Client: An aspartate near the N-terminus of my target, a PaaI family thioesterase from Nocardia, meets my nanobody through both a salt bridge and a hydrogen bond.

The target is: MTITTEDVYALAPFVRTLGVEFDHIEPNRVTARLTHSAALSTTGGGLHGGAVMALADATAAVCAAVNGKPGALPATADSTTHFLCPITDVATAIAVPLRVSGRQVVVTVEVRNDVGNMCAHVVQTVHLISNHE

The starting nanobody is: QVQLVESGGGLVQPRGSLRLSCAASGFTFGIIRMSWYRQAPGKEREMVSTIHVRTGSTNYSDSVKGRFTISRDNAKNTVYLHMNSLKPEDTAVYYCNAKLFNGNPWGQGTQVTVSS

Here is the predicted structure of the unmutated complex.
């Protein structure tokens, strides 16, 4: 059985509030989309940089969690984003693990626009929490 | 490690009622959703009902809508299947399943038999 967008929404209601949708969830690759709307706009009319970061964070968190021990939940420790171009329609996040260790996953996320240009590059360190910690 | 133990199965008359229980133990904090599946002899295992443990959101197969209710007791880490208006075609082994980010453990199953 595969993790669904509704599973992510149940764990993290903010992901639902943003409108992030997951297209592919496997240990080696997680993809998700966020469609631009007026509510997500920055001053220049494109997708707000905070929304781009939130899309990348959610995608990286799921990527880390599916690389952990059964039941581990993700907690972001660090995130660095480089914004490379504006996004005006659909943002697609592609997360892949760089380093998987017992309690930590380092994830890269590329955020691409509707024509495939990389508009943000993210490196995120995600801790894996495995009970009442 | 998450362990699931079903109970409450048995023999019941048509139009009767049963309550199944699934007690979860071990590493339960990471459980995203819990589900009931069933498997009749010679048939594939099929979803009956599911519940997301944090929101309480539920879903049912068409064959059981209006007759079965899934519920959860958070304090006991236990999920119930309340089965009403039972029919002979509900006869099956009922399995509890949990979904985690990395894993989907199953219980051993409990037999429900509705007399014809």
């Amino acid at each position: 059985m595969t993790i669904t967008t509704e599973d992510v929404y149940a764990l993290a209601p903010f992901v639902r509030t943003l409108g992030v949708e997951f297209d592919h969830i496997e240990p080696n690759r997680v993809t998700a989309r966020l469609t631009h709307s007026a509510a997500l706009s920055t001053t220049g009319g494109g997708l707000h940089g905070g929304a781009v970061m939130a899309l990348a964070d959610a995608t990286a968190a799921v990527c880390a969690a599916v690389n952990g021990k059964p039941g581990a939940l993700p907690a972001t420790a660090d995130s660095t984003t480089h914004f490379l171009c504006p996004i005006t329609d659909v943002a697609t996040a592609i997360a892949v693990p760089l380093r998987v260790s017992g309690r930590q996953v380092v994830v890269t996320v590329e955020v691409r626009n509707d024509v495939g240009n990389m508009c943000a590059h993210v490196v995120q360190t995600v801790h894996l929490i495995s009970n009442h910690e | 490690q998450v362990q699931l133990v079903e109970s409450g199965g048995g023999l019941v008359q048509p139009r009767g009622s049963l309550r199944l229980s699934c007690a979860a133990s071990g590493f339960t904090f990471g459980i995203i959703r819990m589900s009931w599946y069933r498997q009749a002899p010679g048939k594939e295992r099929e979803m009956v009902s599911t519940i997301h443990v944090r929101t309480g959101s539920t879903n049912y197969s068409d064959s059981v809508k209006g007759r079965f209710t899934i519920s959860r007791d958070n304090a006991k880490n236990t999920v119930y299947l309340h089965m009403n208006s039972l029919k002979p075609e509900d006869t099956a082994v009922y399995y509890c399943n949990a979904k985690l980010f990395n894993g989907n453990p199953w219980g051993q199953g409990t037999q429900v038999t509705v007399s014809s």

Consultant: The structures and binding effects here are all model predictions, and none is an experimental finding. Numbering runs sequentially along each chain, not by an antibody scheme. Your aspartate is target D7, and the site also includes hydrophobic residues such as L11 and L73 and the loop around G71. Each variant is compared with the reference, the best design so far.

Client: Binder F27, in CDR1, rests against target G71, S130 and N131. Is the F27I variant a weaker or stronger partner?

Consultant: Apparently neither, by prediction, so the reference stays. Isoleucine finds no lasting contact, while binder F29 picks up target N131. That may compensate for the missing ring.

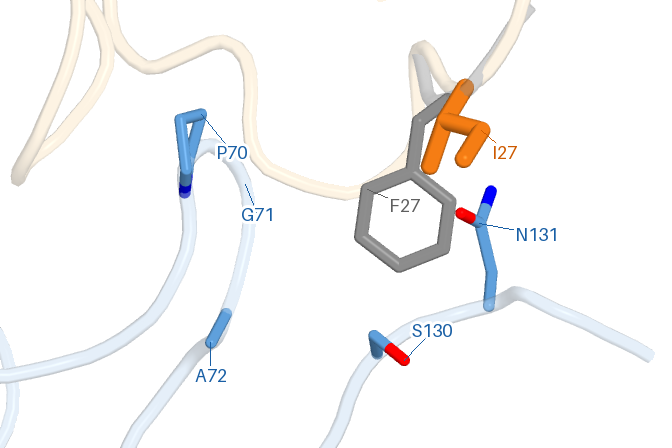
F27I, with the old side chain in gray, the new one in orange, and target P70, G71, A72, S130 and N131 in blue. The close-ups each come from a single predicted structure, whose polar contacts are dashed; a bond that most other predictions lack is treated as absent in the text.

Client: Binder G103, in CDR3, has no consistent contact with the target. G103S: good idea or bad idea?

Consultant: Good idea; predicted affinity rises, and this becomes the reference. Serine packs against target P70. Binder F101 loses target V62 but gains a backbone-to-backbone hydrogen bond with G71, while binder N102 adds a hydrogen bond to target A65's backbone and contact with V66. Serine is less flexible than glycine, so it may settle CDR3 against the target loop.

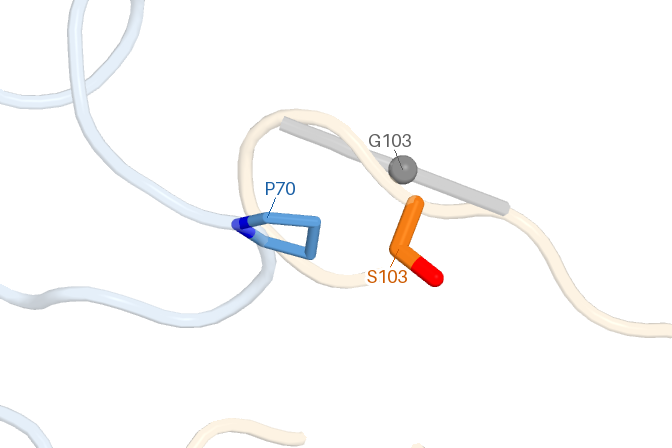
G103S beside target P70.

Client: Binder G30, in CDR1, only grazes target G71. Is G30A a stronger binder than the reference?

Consultant: No, equivalent in the model, so glycine stays. The added methyl sits against target G71, but binder F27 loses its contact there. It looks like an even trade.

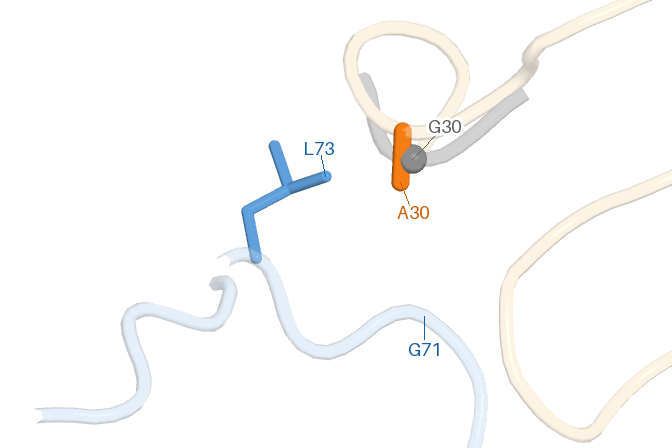
G30A with target G71 and L73.

Client: Binder H52, in CDR2, hydrogen-bonds to target D7 and touches E6 and A10. True or false: H52R would impair recognition?

Consultant: True, predicted recognition is badly impaired, and the nanobody has no reliable placement. Arginine might seem suited to these acidic residues, but it is probably too long for a spot where the compact histidine ring both packs and hydrogen-bonds.

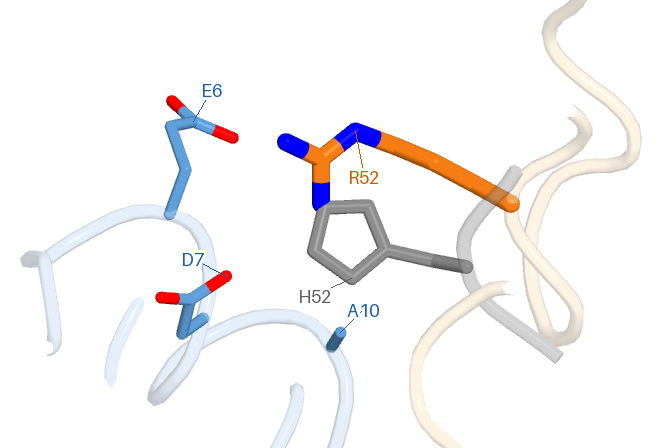
H52R with target E6, D7 and A10.

Client: Binder N104, in CDR3, lies against target M1. In short, what is the expected effect of N104Y?

Consultant: It is expected to diminish binding greatly. Tyrosine still touches M1. Binder K99 shifts its hydrogen bond from the backbone of target M1 to that of T2, and gains packing and a salt bridge with D7, while binder R33 stops packing there. The bulky ring may disturb its neighbors, but these contacts don't explain so large a loss.

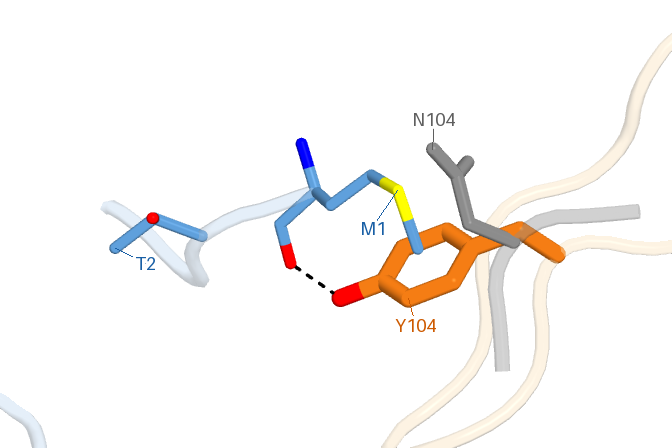
N104Y with target M1 and T2.

Client: Binder N102, in CDR3, hydrogen-bonds to the backbone of target A65 and G68 and leans on V66. Tell me plainly whether N102A helps or harms.

Consultant: It harms predicted binding severely, and no dependable complex emerges. Alanine's methyl cannot make the amide's hydrogen bonds, which likely fasten CDR3 where the target helix runs into a loop.

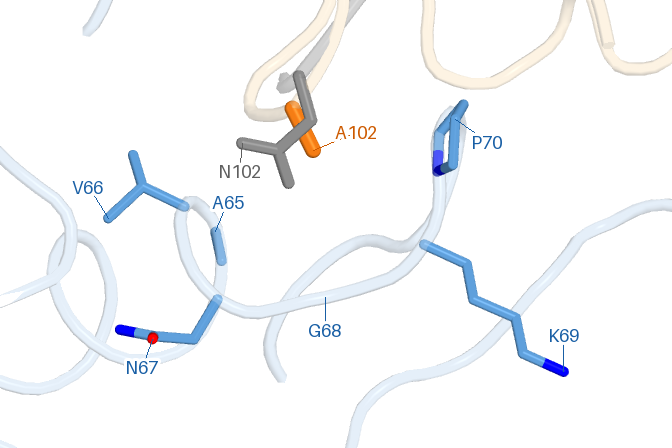
N102A with target A65 through P70.

Client: Binder F101, in CDR3, sits among target I3, L11, A65, V66 and L73, its backbone hydrogen-bonded to that of G71. Is F101L a weaker or stronger partner?

Consultant: Much weaker, it appears from the prediction, with the binding geometry left uncertain. Leucine is hydrophobic too, but it is smaller and branched, and probably cannot span this pocket as the flat ring does.

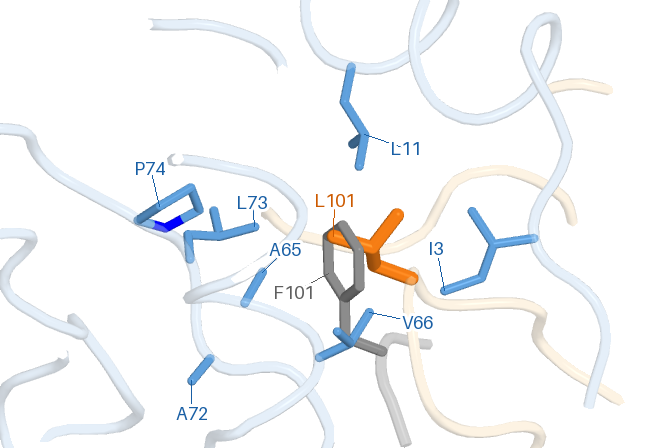
F101L among target I3, L11, A65, V66, A72, L73 and P74.

Client: Back to binder N102 and its bonds to the target backbone at A65 and G68. N102L: good idea or bad?

Consultant: Bad idea; modelled binding drops sharply, with no convincing pose. Leucine is close to asparagine in size but lacks its polar group, which suggests that filling the space is not enough.

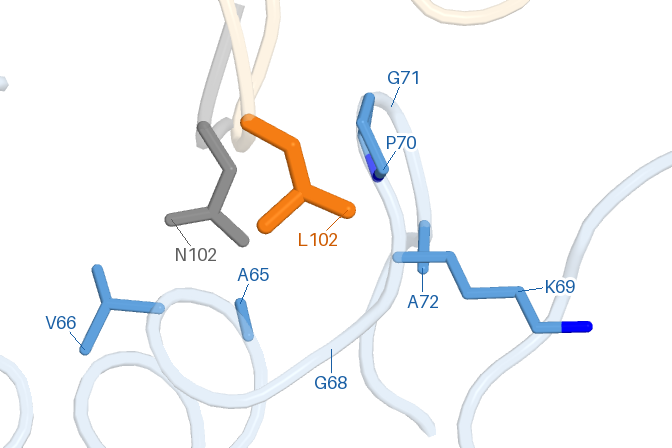
N102L overlaid on the reference pose, with target A65, V66 and G68 through A72.

Client: F27D puts an acid in place of the binder ring that touches target G71, S130 and N131. Is it stronger than the reference?

Consultant: No, it is computed to be equivalent and isn't carried forward. Aspartate hydrogen-bonds to target N131, and binder F29 gains target I129, S130 and N131. As with isoleucine, the neighboring ring seems to take up the slack.

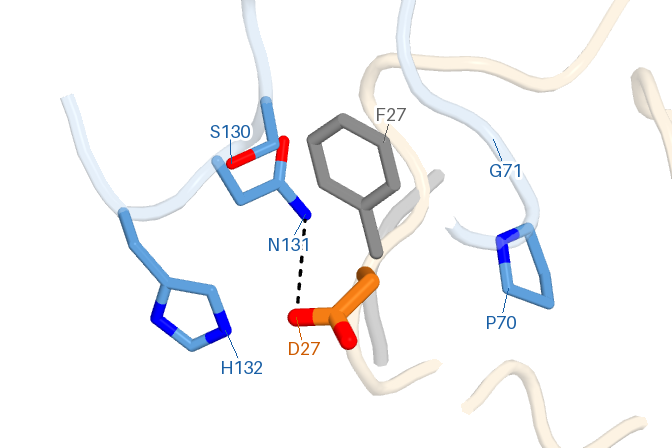
F27D with target P70, G71, S130, N131 and H132.

Client: Binder R54, in CDR2, lies against target L11. Would it be true to say that R54F impairs recognition?

Consultant: True, predicted recognition suffers. Phenylalanine keeps the L11 contact, and binder N102 even gains a hydrogen bond to target V66's backbone, so the contacts don't account for it. Arginine's positive charge may be useful near a target helix carrying E6 and D7.

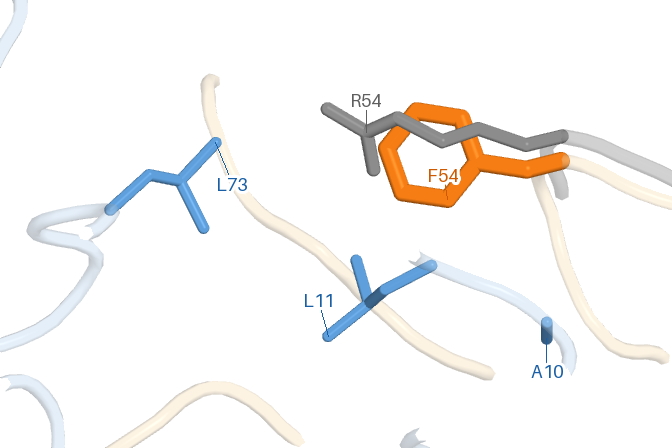
R54F with target A10, L11 and L73.

Client: R54G removes that binder side chain from target L11 altogether. For my report, what is the expected effect?

Consultant: Expect greatly diminished binding; the model no longer settles on a pose. Glycine offers neither charge nor packing and may loosen CDR2, which could be why it fares worse than phenylalanine.

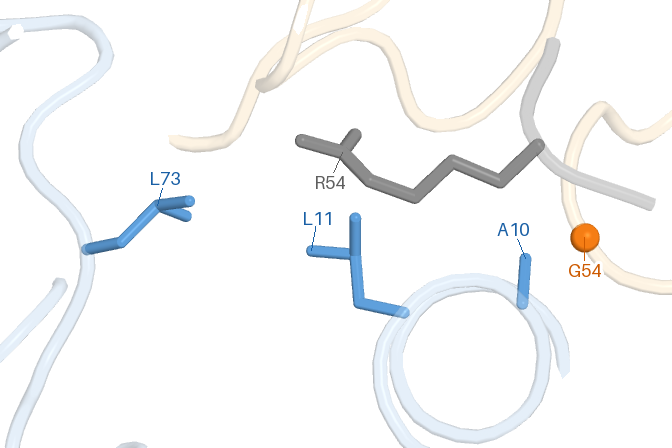
R54G with target A10, L11 and L73.

Client: Binder I32, in CDR1, contacts target D7 and L11. Does I32K help or harm?

Consultant: It harms, heavily, in the prediction, and leaves no trustworthy arrangement. Lysine could in principle pair with D7, but it probably brings a charge against L11 while giving up isoleucine's branched packing.

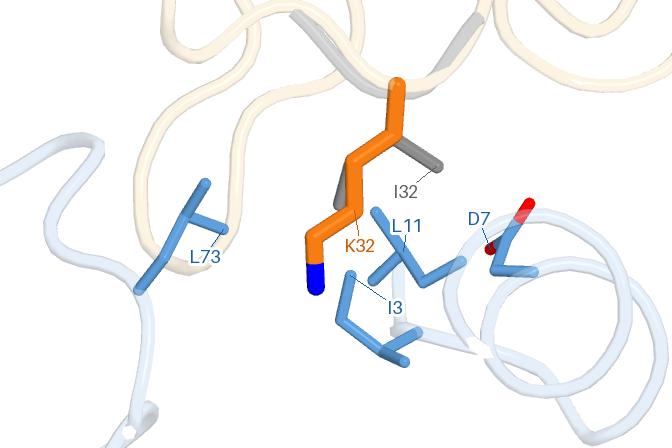
I32K overlaid on the reference pose, with target I3, D7, L11 and L73.

Client: F101Y adds a hydroxyl to the binder ring enclosed by target I3, L11, A65, V66 and L73. Weaker or stronger?

Consultant: Far weaker, the model suggests, and it cannot place the nanobody with confidence. The hydroxyl likely lacks room or a hydrogen-bonding partner in this nonpolar pocket, so being aromatic seems insufficient.

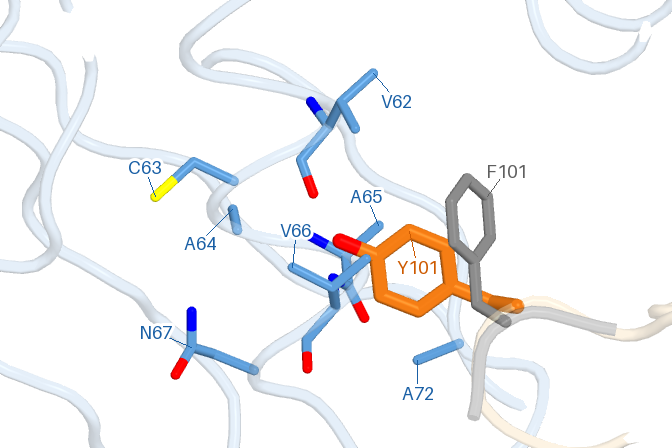
F101Y overlaid on the reference pose, with target V62 through N67 and A72.

Client: And F101R, replacing the same ring in that hydrophobic pocket: good idea or bad?

Consultant: Bad idea; predicted binding falls steeply, with no credible pose. Burying a charge among nonpolar side chains is costly. Taken with leucine and tyrosine, this points to a pocket selective for both shape and hydrophobicity.

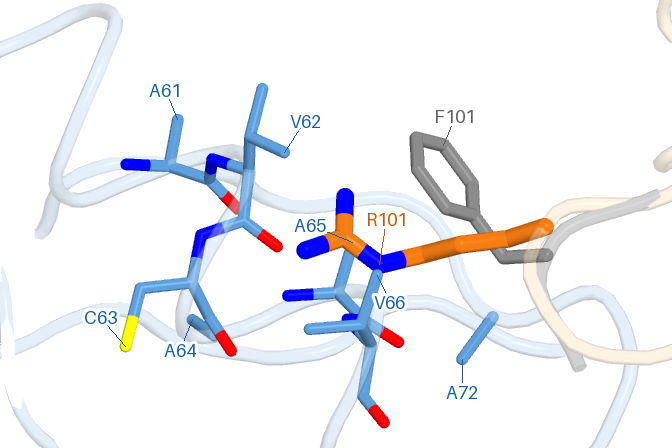
F101R overlaid on the reference pose, with target A61 through V66 and A72.

Client: N102R replaces the binder amide bonded to target A65 and G68 with another hydrogen-bond donor. Is it stronger than the reference?

Consultant: No, much weaker by prediction, and its placement is unresolved. Arginine's donors sit on a far longer chain and probably overshoot the backbone groups that asparagine reaches.

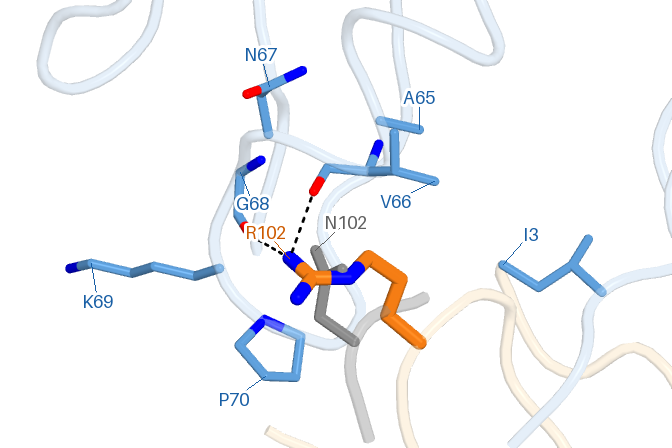
N102R with target I3 and A65 through P70.

Client: Take binder I32 again, against target D7 and L11. True or false: I32E would impair recognition?

Consultant: True, and severely so in the model, which finds no reliable complex. Glutamate may repel D7, but since lysine fares badly too, the likelier common cause is lost hydrophobic packing against L11.

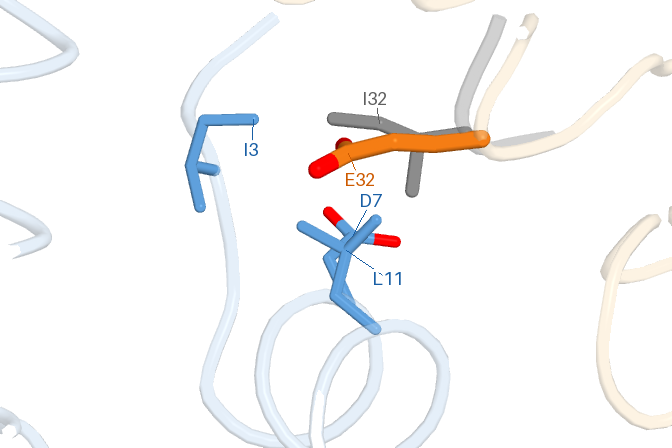
I32E overlaid on the reference pose, with target I3, D7 and L11.

Client: R54E reverses the charge of the binder arginine resting on target L11. Briefly, what effect is expected?

Consultant: It is expected to diminish binding sharply. Glutamate loses L11 and only brushes target A10, and the nearby target acids may repel it. All the changes tried here fit a preference for both packing and positive charge.

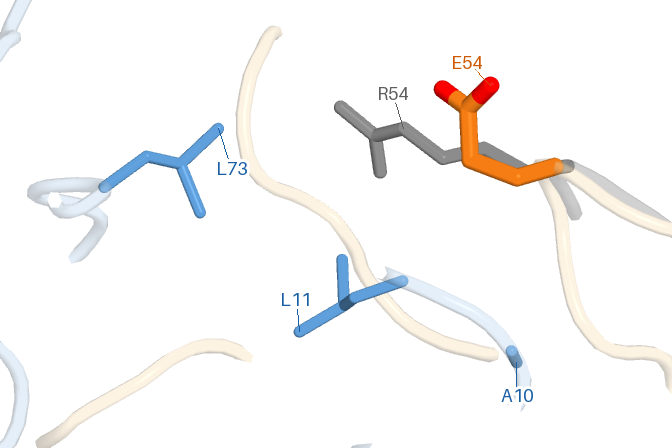
R54E with target A10, L11 and L73.

Client: Binder K99, in CDR3, hydrogen-bonds to target M1's backbone and touches I3. Plainly, does K99I help or harm?

Consultant: It helps predicted binding greatly and becomes the reference. Isoleucine loses the M1 bond and only skims target I3 and D7. Binder N102 gains a hydrogen bond to target V66's backbone, while binder R33 stops packing against D7 but keeps its salt bridge. The V66 bond also appears with R54F, so the contacts alone don't explain the gain. Isoleucine may avoid the cost of partly burying a charge, or support the shape of CDR3.

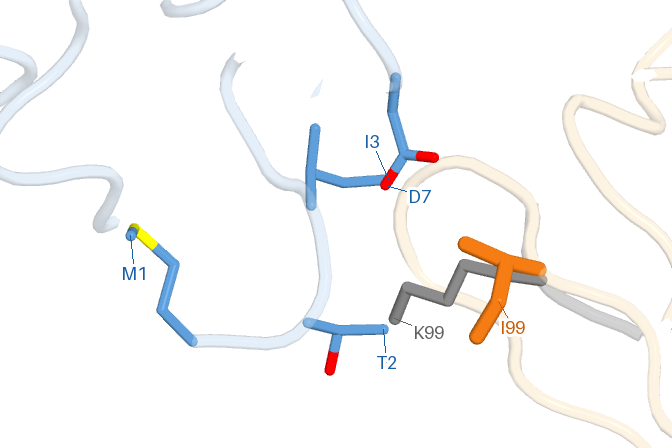
K99I with target M1, T2, I3 and D7.

Client: Which design comes out best overall?

Consultant: G103S+K99I, which is predicted to bind far better than the start and has a confidently modelled interface.

Its sequence is: QVQLVESGGGLVQPRGSLRLSCAASGFTFGIIRMSWYRQAPGKEREMVSTIHVRTGSTNYSDSVKGRFTISRDNAKNTVYLHMNSLKPEDTAVYYCNAILFNSNPWGQGTQVTVSS

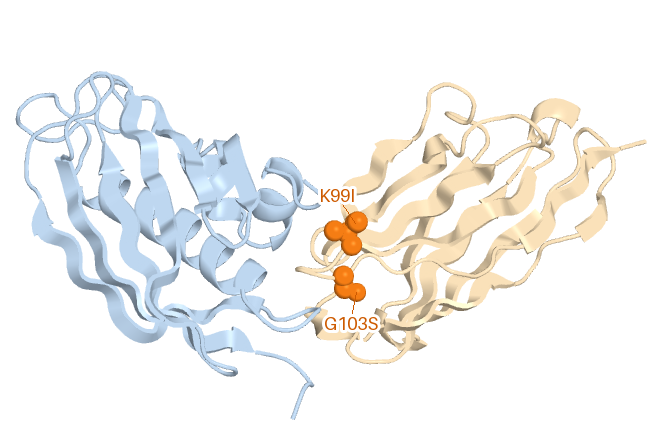
The whole final complex, with the target in pale blue, the binder in pale orange and the G103S+K99I side chains as orange spheres.

Client: So what does this target want from a binder?

Consultant: The predictions favor phenylalanine at binder position 101, filling the pocket of target I3, L11, A65, V66 and L73, and asparagine at 102, bonding to the target backbone at A65, V66 and G68. Around these, they prefer serine to glycine at 103, against target P70, and isoleucine to lysine at 99.

Along the target helix bearing D7 and L11, they favor the binder's hydrophobic I32, its compact, hydrogen-bonding H52 and its long, positive R54. Binder R33 supplies the salt bridge, though no variant tests it. Binder positions 27 and 30 tolerate the changes tried.

They argue against a charge at binder position 32, arginine at 52, tyrosine at 104, loss of the arginine at 54, and even modest substitutions at 101 or 102.